Side-chain swaps in an antibody Fv against a Deinococcus DUF4326 protein

The site on this DUF4326 domain-containing protein from Deinococcus posed a mixed chemical problem. Its helices presented a cluster of positively charged arginines beside a largely nonpolar surface, so a binder had to accommodate charge and hydrophobic packing side by side. All structures and effects reported here came from a prediction model, and real binding may differ.

The target sequence, possibly one domain of the full protein, was: MTHRLLGTVEIGNVRTLVKERGKTYVYVGRGRAPDGLEHAHLGNPFVVGAGYAQGEAAAAFLPWLRTEYRRGAVIRRTLEDLARRVRAGEHLVLVCWCAPRPCHAEHLRSAVLGLAAQD

The starting Fv was: VH: EVQLQQSGPGLVKPSQTLSLTCAISGDSISSDYSEWNWIRQSPSRGLEWLGRTYYFFKWYNDYAVSVKSRITINPDTSKNQFSLQLNSVTPEDTAVYYCARETYDTDGSSDYPTEFVWGQGTMVTVSS VL: QAVVTQPASVSGSPGQSITISCTGTSSDIGSYDYISWYQQHPGKAPKLIIYEVSERPSGISYRFSGSKSGNTASLTISGLQAEDEANYYCSSQDRNPSFGGGTKVTVL

Predicted complex (target, then binder):
């Protein structure tokens, strides 16, 4: 547990999303962000139905994300920015289309929380 | 100079659990650049990858389909070690077991491992 | 998952060059961009000698070279020496390693 109150990171689904006061909704899916949600551009490049079954796409995302993070790519800066917001007390909801089924957002949540806990 | 030192019993009875440990020196088990593998070798199956553990803000595991229902690989960060547990063994699990460190370039120039360091191997016989 | 096959044995005389093939199926062409080679002497752990088709790790002799054409990767050992007598394994380096059956190299 950290020495101060951190924000939170939850995962939401576009179809069932009910917005709450005090939470920031960030779209992490592919394509246009629905309903004017902030777009993080963290969509999964491994497409279900284009060579990947449901859980396979989420599983393929993890090693790809780890490599992109190691490279210092734009995705790393985006995750670090989200982590700074959580460290400052912001409550984030990462919004996709697939939760609660296996979803790349689970790996994004773990990374943002891990980064926010550093320091 | 990373070194991997294996330990564990060499004889296991059928239906019991095979349990091995791999101690790491020269690298941290939590390294962003390394993945920690178990591989076995037998005359009937050759070299067979069993699974791995690695850290990316939390611990992840990947297991070979052939053993997925019976295998567990656990990191121990306080001892800088990782373990293999294989449940319900049969004589077909008789093999030399290796732990191995798979390492990626620190600058991300390759999507593939550039180093692969093996432990010394542990002969495990499954027999009554 | 990719399947790679190797000849069971290859032999050569000291000073000669030998080549070991590693052939994959045509159904997974991506697997053949990422071939590694391992040398294993009796009673020892395998040792990586070639990664990413043709790259040598630090400390590996330039007598070992790797190449690829179509669905076949090749390991060439030039200037064959007695200590090269060992088993050689190729593996596909996709996410999960898949090893060939191994090739025994005999120095005549």
């Amino acid at each position: 547990m950290t020495h101060r109150l951190l924000g939170t990171v939850e995962i939401g689904n576009v179809r069932t999303l009910v917005k709450e006061r005090g939470k920031t909704y960030v779209y992490v899916g592919r394509g246009r962000a629905p309903d004017g949600l902030e777009h993080a551009h963290l969509g999964n490049p491994f497409v279900v139905g284009a060579g990947y079954a449901q859980g396979e796409a989420a599983a393929a995302f993890l090693p790809w994300l780890r490599t992109e993070y190691r490279r210092g790519a734009v995705i790393r800066r985006t995750l670090e920015d989200l982590a700074r917001r959580v460290r400052a007390g912001e409550h984030l909801v990462l919004v996709c289309w697939c939760a609660p089924r296996p979803c790349h957002a689970e790996h994004l949540r773990s990374a943002v929380l891990g980064l926010a806990a550093q320091d | 100079e990373v070194q991997l030192q294996q330990s564990g019993p060499g004889l296991v009875k059928p239906s019991q659990t095979l349990s091995l440990t791999c101690a790491i020196s020269g690298d941290s088990i939590s390294s962003d650049y390394s993945e920690w593998n178990w591989i076995r070798q037998s005359p009937s199956r050759g070299l067979e990858w069993l699974g791995r553990t690695y850290y990316f803000f939390k611990w992840y595991n990947d297991y070979a389909v052939s053993v997925k229902s019976r295998i567990t690989i656990n990191p121990d960060t306080s001892k800088n070690q990782f373990s293999l547990q294989l449940n319900s063994v049969t004589p077909e699990d008789t093999a030399v077991y290796y732990c191995a460190r798979e390492t990626y370039d620190t600058d991300g120039s390759s999507d593939y491992p550039t180093e692969f360091v093996w432990g010394q191997g542990t002969m495990v016989t499954v027999s009554s | 998952q990719a399947v790679v096959t190797q000849p069971a044995s290859v032999s050569g005389s000291p000073g000669q060059s030998i080549t070991i093939s590693c052939t994959g199926t045509s159904s997974d062409i991506g697997s053949y961009d990422y071939i590694s080679w391992y040398q294993q002497h009796p009673g020892k752990a395998p040792k990586l000698i070639i990664y990413e088709v043709s790259e040598r790790p630090s400390g590996i002799s330039y007598r070992f070279s790797g190449s690829k054409s179509g669905n076949t990767a090749s390991l060439t050992i030039s200037g064959l020496q007695a200590e090269d007598e060992a088993n050689y394994y190729c593996s596909s380096q996709d996410r999960n390693p898949s090893f060939g059956g191994g090739t025994k190299v005999t120095v005549l």

Numbering ran sequentially along each chain. Binder residues are marked VH or VL, and unmarked residues belong to the target. The starting design served as the initial running best.

The first mutant carried VH S34D in CDR-H1, where the serine had made a backbone hydrogen bond with Arg66. By the model, it was less likely to bind than the running best. No reliable pose emerged. An acid near an arginine might seem attractive, but this one may have been poorly placed, next to the already acidic VH Glu35.

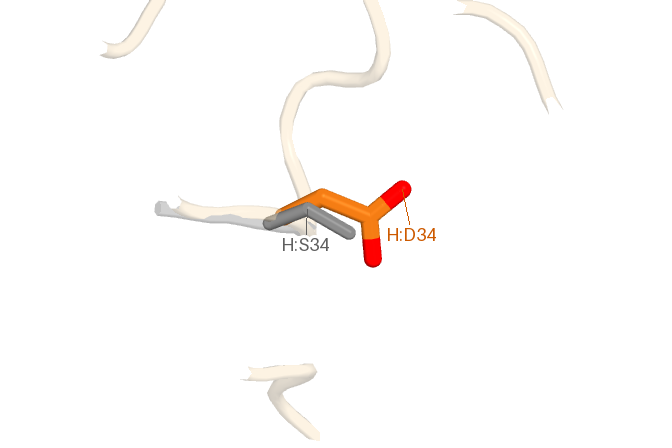
VH S34D, with no target residue near enough to draw; in the close-ups the old side chain is gray, the new one orange and target residues blue. Here and below, any dashes link polar atoms that lie close in one sampled model; the discussion ignores those that don't recur across predictions.

VH D105E lengthened a CDR-H3 aspartate that had formed a backbone hydrogen bond with Arg70. The model rated this mutant far less likely to bind and could not place it with confidence. Since the charge was unchanged, the shorter side chain may have been needed to hold the loop's shape.

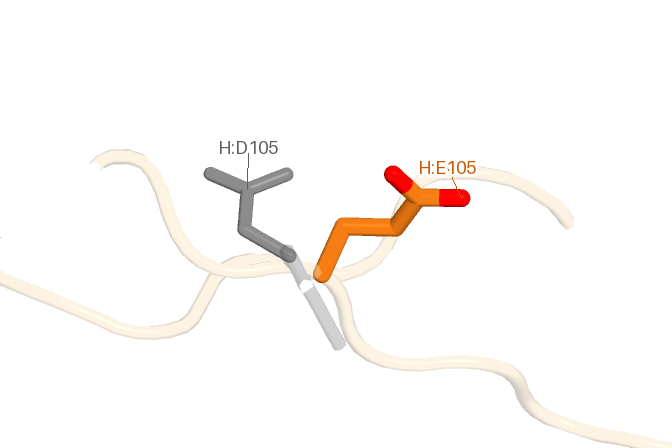
VH D105E, with no target residue within drawing range.

The next mutant combined VH E35T and VH G108S. VH Glu35 had formed a salt bridge with Arg66, and VH Gly108 in CDR-H3 a backbone hydrogen bond with Arg71. Predicted binding became far less likely, and the pose was uncertain. Threonine could not supply the negative charge, and serine may have restricted a flexible turn, but the two effects could not be separated.

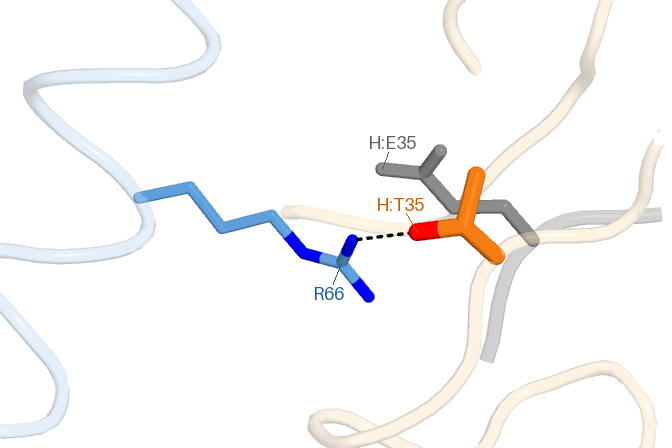
VH E35T, shown with Arg66 of the target.

VH D32M and VH Y33F changed neighboring CDR-H1 residues. The aspartate had made a backbone hydrogen bond with Arg66, while the tyrosine had only grazed Arg66 and Arg70. This mutant was more likely to bind, by the model, and became the running best. VH Met32 now made a backbone hydrogen bond with Arg70, and VH Phe33 lay against that arginine. VH Glu35 added packing against Arg66 and VH Tyr60 reached His107, while VH Ser31, Ser34 and Tyr55 lost their backbone hydrogen bonds with Arg66. Closer packing may have outweighed those losses, though neither swap could be credited alone.

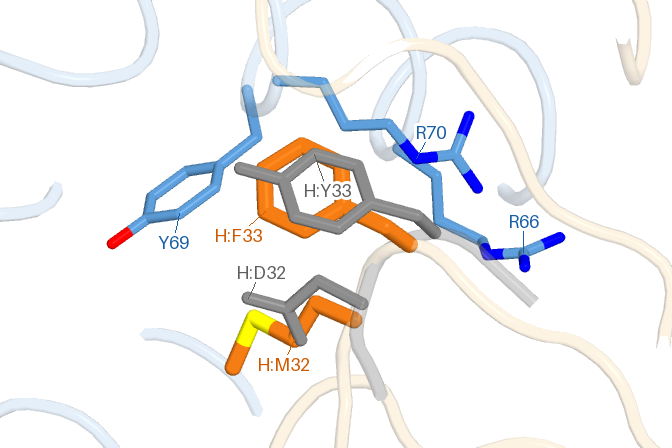
VH D32M and VH Y33F, with target residues Arg66, Tyr69 and Arg70.

VH E35L was then paired with VL I35V. The glutamate had both rested against Arg66 and formed a salt bridge with it, whereas the CDR-L1 isoleucine had no consistent target contact. The pair was predicted to be far less likely to bind, and no dependable complex was obtained. Removing the charge partner of Arg66 was the more plausible cause, although an indirect VL effect was not excluded.

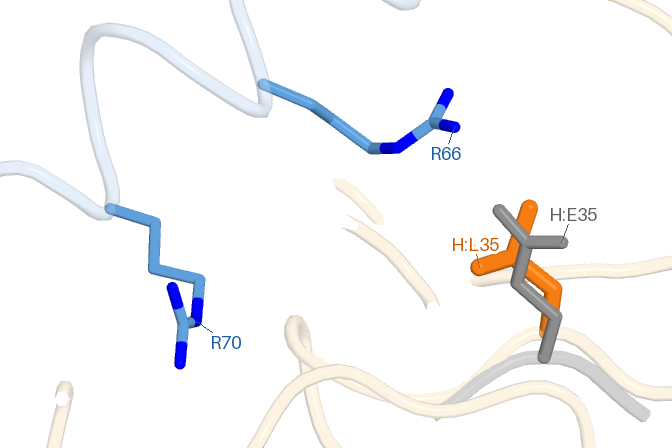
VH E35L, with target residues Arg66 and Arg70.

VH F57H replaced a CDR-H2 phenylalanine that had sat against Tyr69, Ala111, Gly114 and Leu115. In the model, this single swap made binding far less likely. The pose could not be settled. Histidine kept a flat ring, but it was probably too small and polar for this hydrophobic patch.

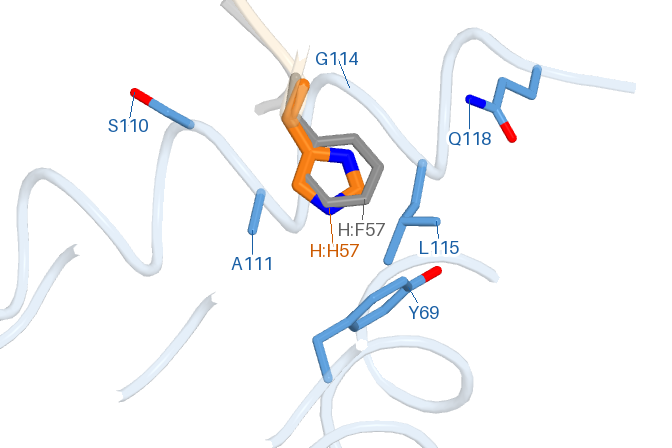
VH F57H, with target residues Tyr69, Ser110, Ala111, Gly114, Leu115 and Gln118.

VH Y104I exchanged a CDR-H3 tyrosine that had packed against Arg70. The mutant came out far less likely to bind in the prediction. The isoleucine contacted Arg66 instead, VH Thr106 moved against Arg70, and VH Asp111 lost its salt bridge with Arg71. A flat ring can stack on an arginine as a branched aliphatic group cannot, which may explain the rearrangement.

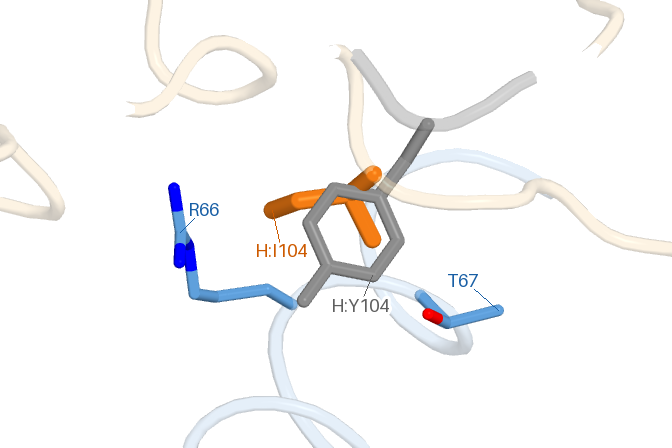
VH Y104I with target residues Arg66 and Thr67, the old binder overlaid on the new pose.

VH F57P returned to the phenylalanine covering Tyr69, Ala111, Gly114 and Leu115. By the model, the proline mutant was far less likely to bind, with no trustworthy pose. Like histidine, proline presumably covered the patch poorly, and it may also have distorted the CDR-H2 backbone.

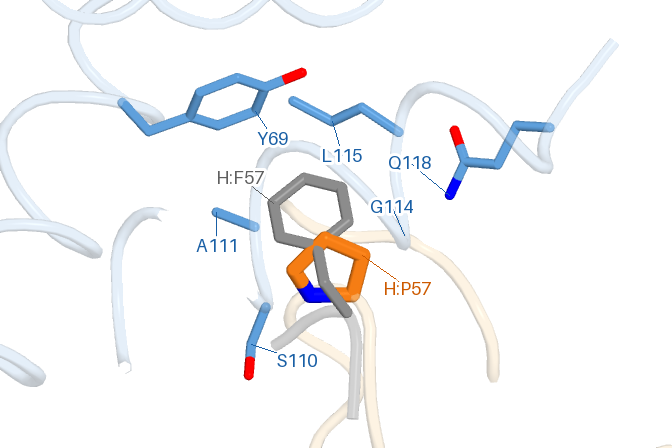
VH F57P, with target residues Tyr69, Ser110, Ala111, Gly114, Leu115 and Gln118.

VH F33N and VH Y104S replaced the aromatic rings that had lain against Arg70. The model judged this mutant less likely to bind. VH Asn33 only brushed Arg70, VH Ser104 formed a hydrogen bond with it, and the salt bridge between VH Asp111 and Arg71 disappeared. The new hydrogen bond may have made up for some of the lost packing, which would fit a milder setback than with isoleucine.

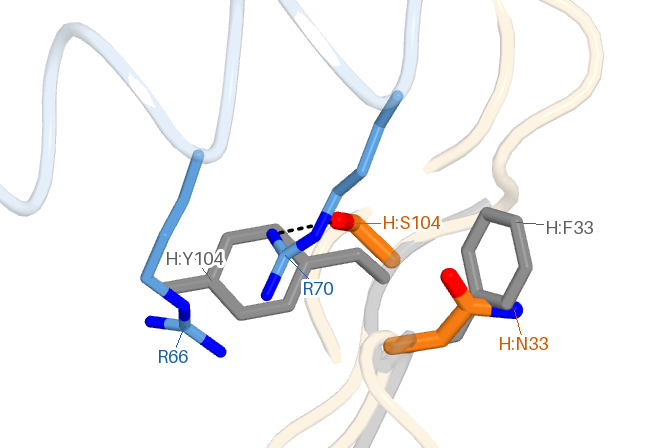
VH Y104S and VH F33N, with target residues Arg66 and Arg70.

Another mutant joined VH F57H to VH G108E. The phenylalanine had covered the patch around Tyr69 and Leu115, while the glycine, in this running best, had only skimmed Arg70 and Arg71. Binding was computed to be far less likely, and the placement was unreliable. VH F57H had done as much alone, so little could be learned about the glutamate beyond its failure to compensate.

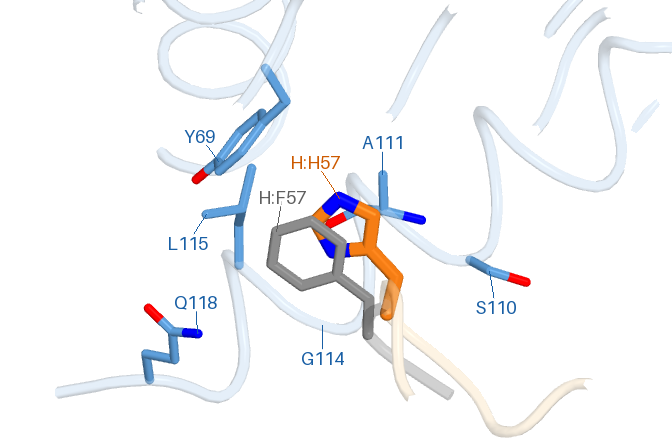
VH F57H, with the mutant overlaid on the earlier design's pose, and target residues Tyr69, Ser110, Ala111, Gly114, Leu115 and Gln118.

VH E102F altered a CDR-H3 glutamate that had made no persistent contact with the target. The model found this mutant more likely to bind, and it became the running best. The phenylalanine made no persistent contact either. Elsewhere, VH Gly108 regained its backbone hydrogen bond with Arg71, and VH Tyr60 lost its packing against His107. These contacts did not clearly explain the gain, which may have come indirectly from the loop's conformation.

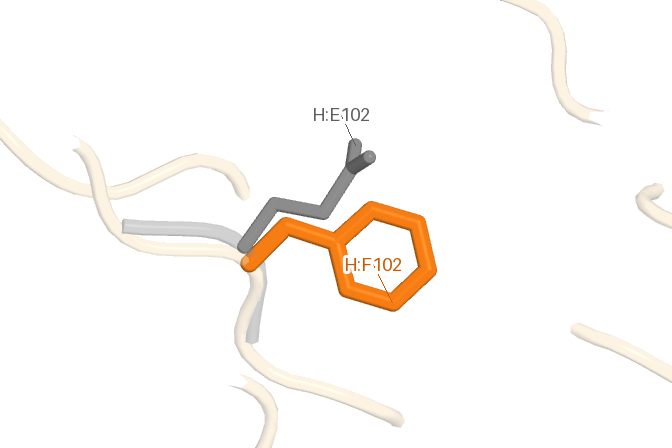
VH E102F, with no target residue close enough to be shown.

VH F33K and VH Y104W again changed the rings resting on Arg70. This mutant was about as likely to bind, by the model, and the running best was retained. VH Lys33 had no stable target contact, but VH Trp104 kept the packing against Arg70, and VH Tyr60 again met His107. A ring at VH position 33 thus appeared dispensable, at least with a large aromatic residue at VH position 104.

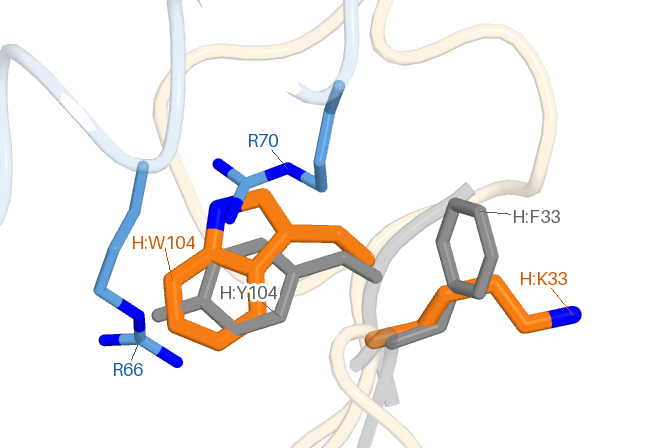
VH Y104W and VH F33K, with target residues Arg66 and Arg70.

VH E35I and VH D111L put hydrocarbon side chains in place of the acids that had formed salt bridges with Arg66 and Arg71, respectively. The predicted result was a design far less likely to bind, without a credible pose. Both arginines had lost a charge partner. Every mutant lacking VH Glu35 had fared this way, which pointed to that residue, although each had also carried a second swap.

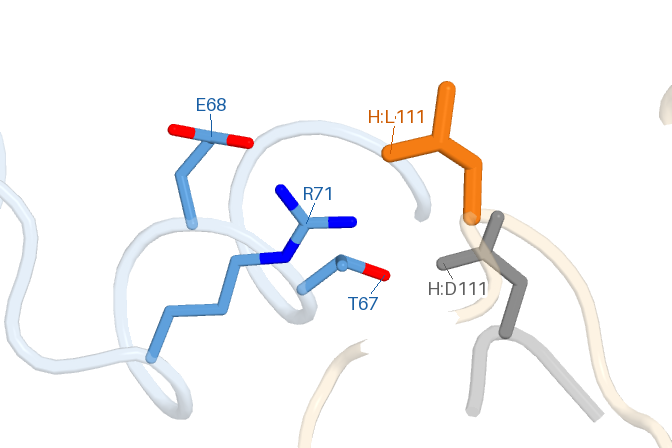
VH D111L, with target residues Thr67, Glu68 and Arg71.

VH F56W was combined with VH D111E. The CDR-H2 phenylalanine had packed against Leu62, Leu65, Arg66 and Tyr69, and the CDR-H3 aspartate had formed the salt bridge with Arg71. By the model, the mutant was more likely to bind, and it took over as the running best. VH Trp56 kept the phenylalanine's contacts and extended to Ala111. VH Glu111 lay only loosely near Thr67, Arg70 and Arg71, while VH Asp105 and VH Ser110 gained backbone hydrogen bonds with Arg70. The larger ring probably filled the nonpolar surface better, although its effect was not isolated. The Arg71 salt bridge was evidently not essential here.

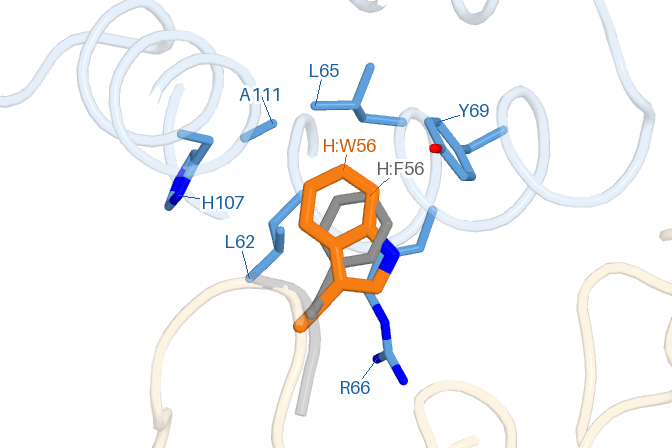
VH F56W, with target residues Leu62, Leu65, Arg66, Tyr69, His107 and Ala111.

VH S109F enlarged a CDR-H3 serine that had made only glancing contact with Arg71. The mutant proved less likely to bind in the model. The phenylalanine packed against Arg71 and made a backbone hydrogen bond with it, but VH Asp105 lost its backbone hydrogen bond with Arg70. The bulky ring may have pulled the loop away from a more useful arrangement.

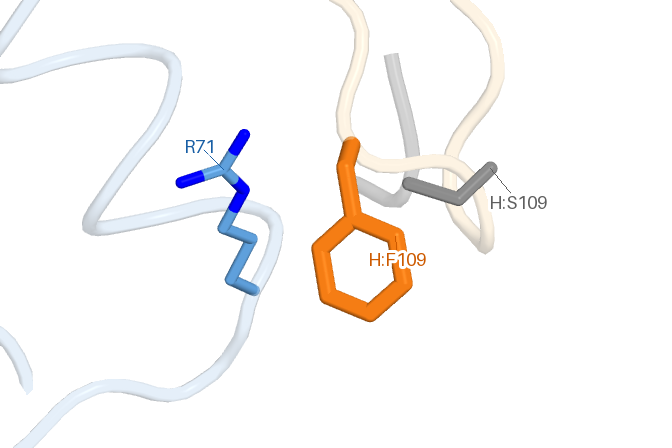
VH S109F, shown with Arg71 of the target.

The best design overall carried VH D32M, Y33F, F56W, E102F and D111E, with VL unchanged. By the model, it was far more likely to bind than the starting Fv, and its interface was predicted with confidence.

Its sequence was: VH: EVQLQQSGPGLVKPSQTLSLTCAISGDSISSMFSEWNWIRQSPSRGLEWLGRTYYWFKWYNDYAVSVKSRITINPDTSKNQFSLQLNSVTPEDTAVYYCARFTYDTDGSSEYPTEFVWGQGTMVTVSS VL: QAVVTQPASVSGSPGQSITISCTGTSSDIGSYDYISWYQQHPGKAPKLIIYEVSERPSGISYRFSGSKSGNTASLTISGLQAEDEANYYCSSQDRNPSFGGGTKVTVL

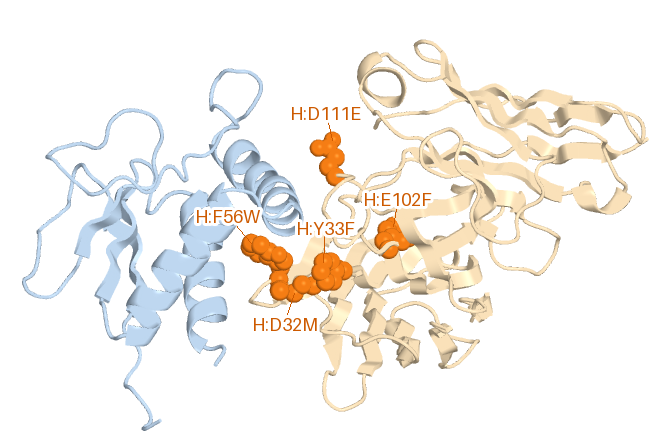
The whole final complex, with the target pale blue, the binder pale orange and side chains that differ from the start as orange spheres.

Taken together, the predictions favored an interface carried by VH, with large hydrophobic rings on the nonpolar surface. Tryptophan at VH position 56 covered Leu62, Leu65, Arg66, Tyr69 and Ala111, and phenylalanine at VH position 57 covered the patch extending to Gly114 and Leu115. VH Tyr54, Lys58 and Tyr60 added contacts with Leu62, Arg66, His107 and Ser110, but were never varied. Among the arginines, Arg66 appeared to need the charge of VH Glu35, while Arg70 was best served by tyrosine or tryptophan at VH position 104 and by backbone hydrogen bonds with CDR-H3. That loop did best with aspartate at VH position 105, serine at 109 and phenylalanine at 102, away from direct contact, and no mutant supported replacing VH Gly108. The predictions argued against histidine or proline at VH position 57, uncharged residues at 35, nonaromatic residues at 104, an added acid at 34, a longer acid at 105 and a bulky ring at 109.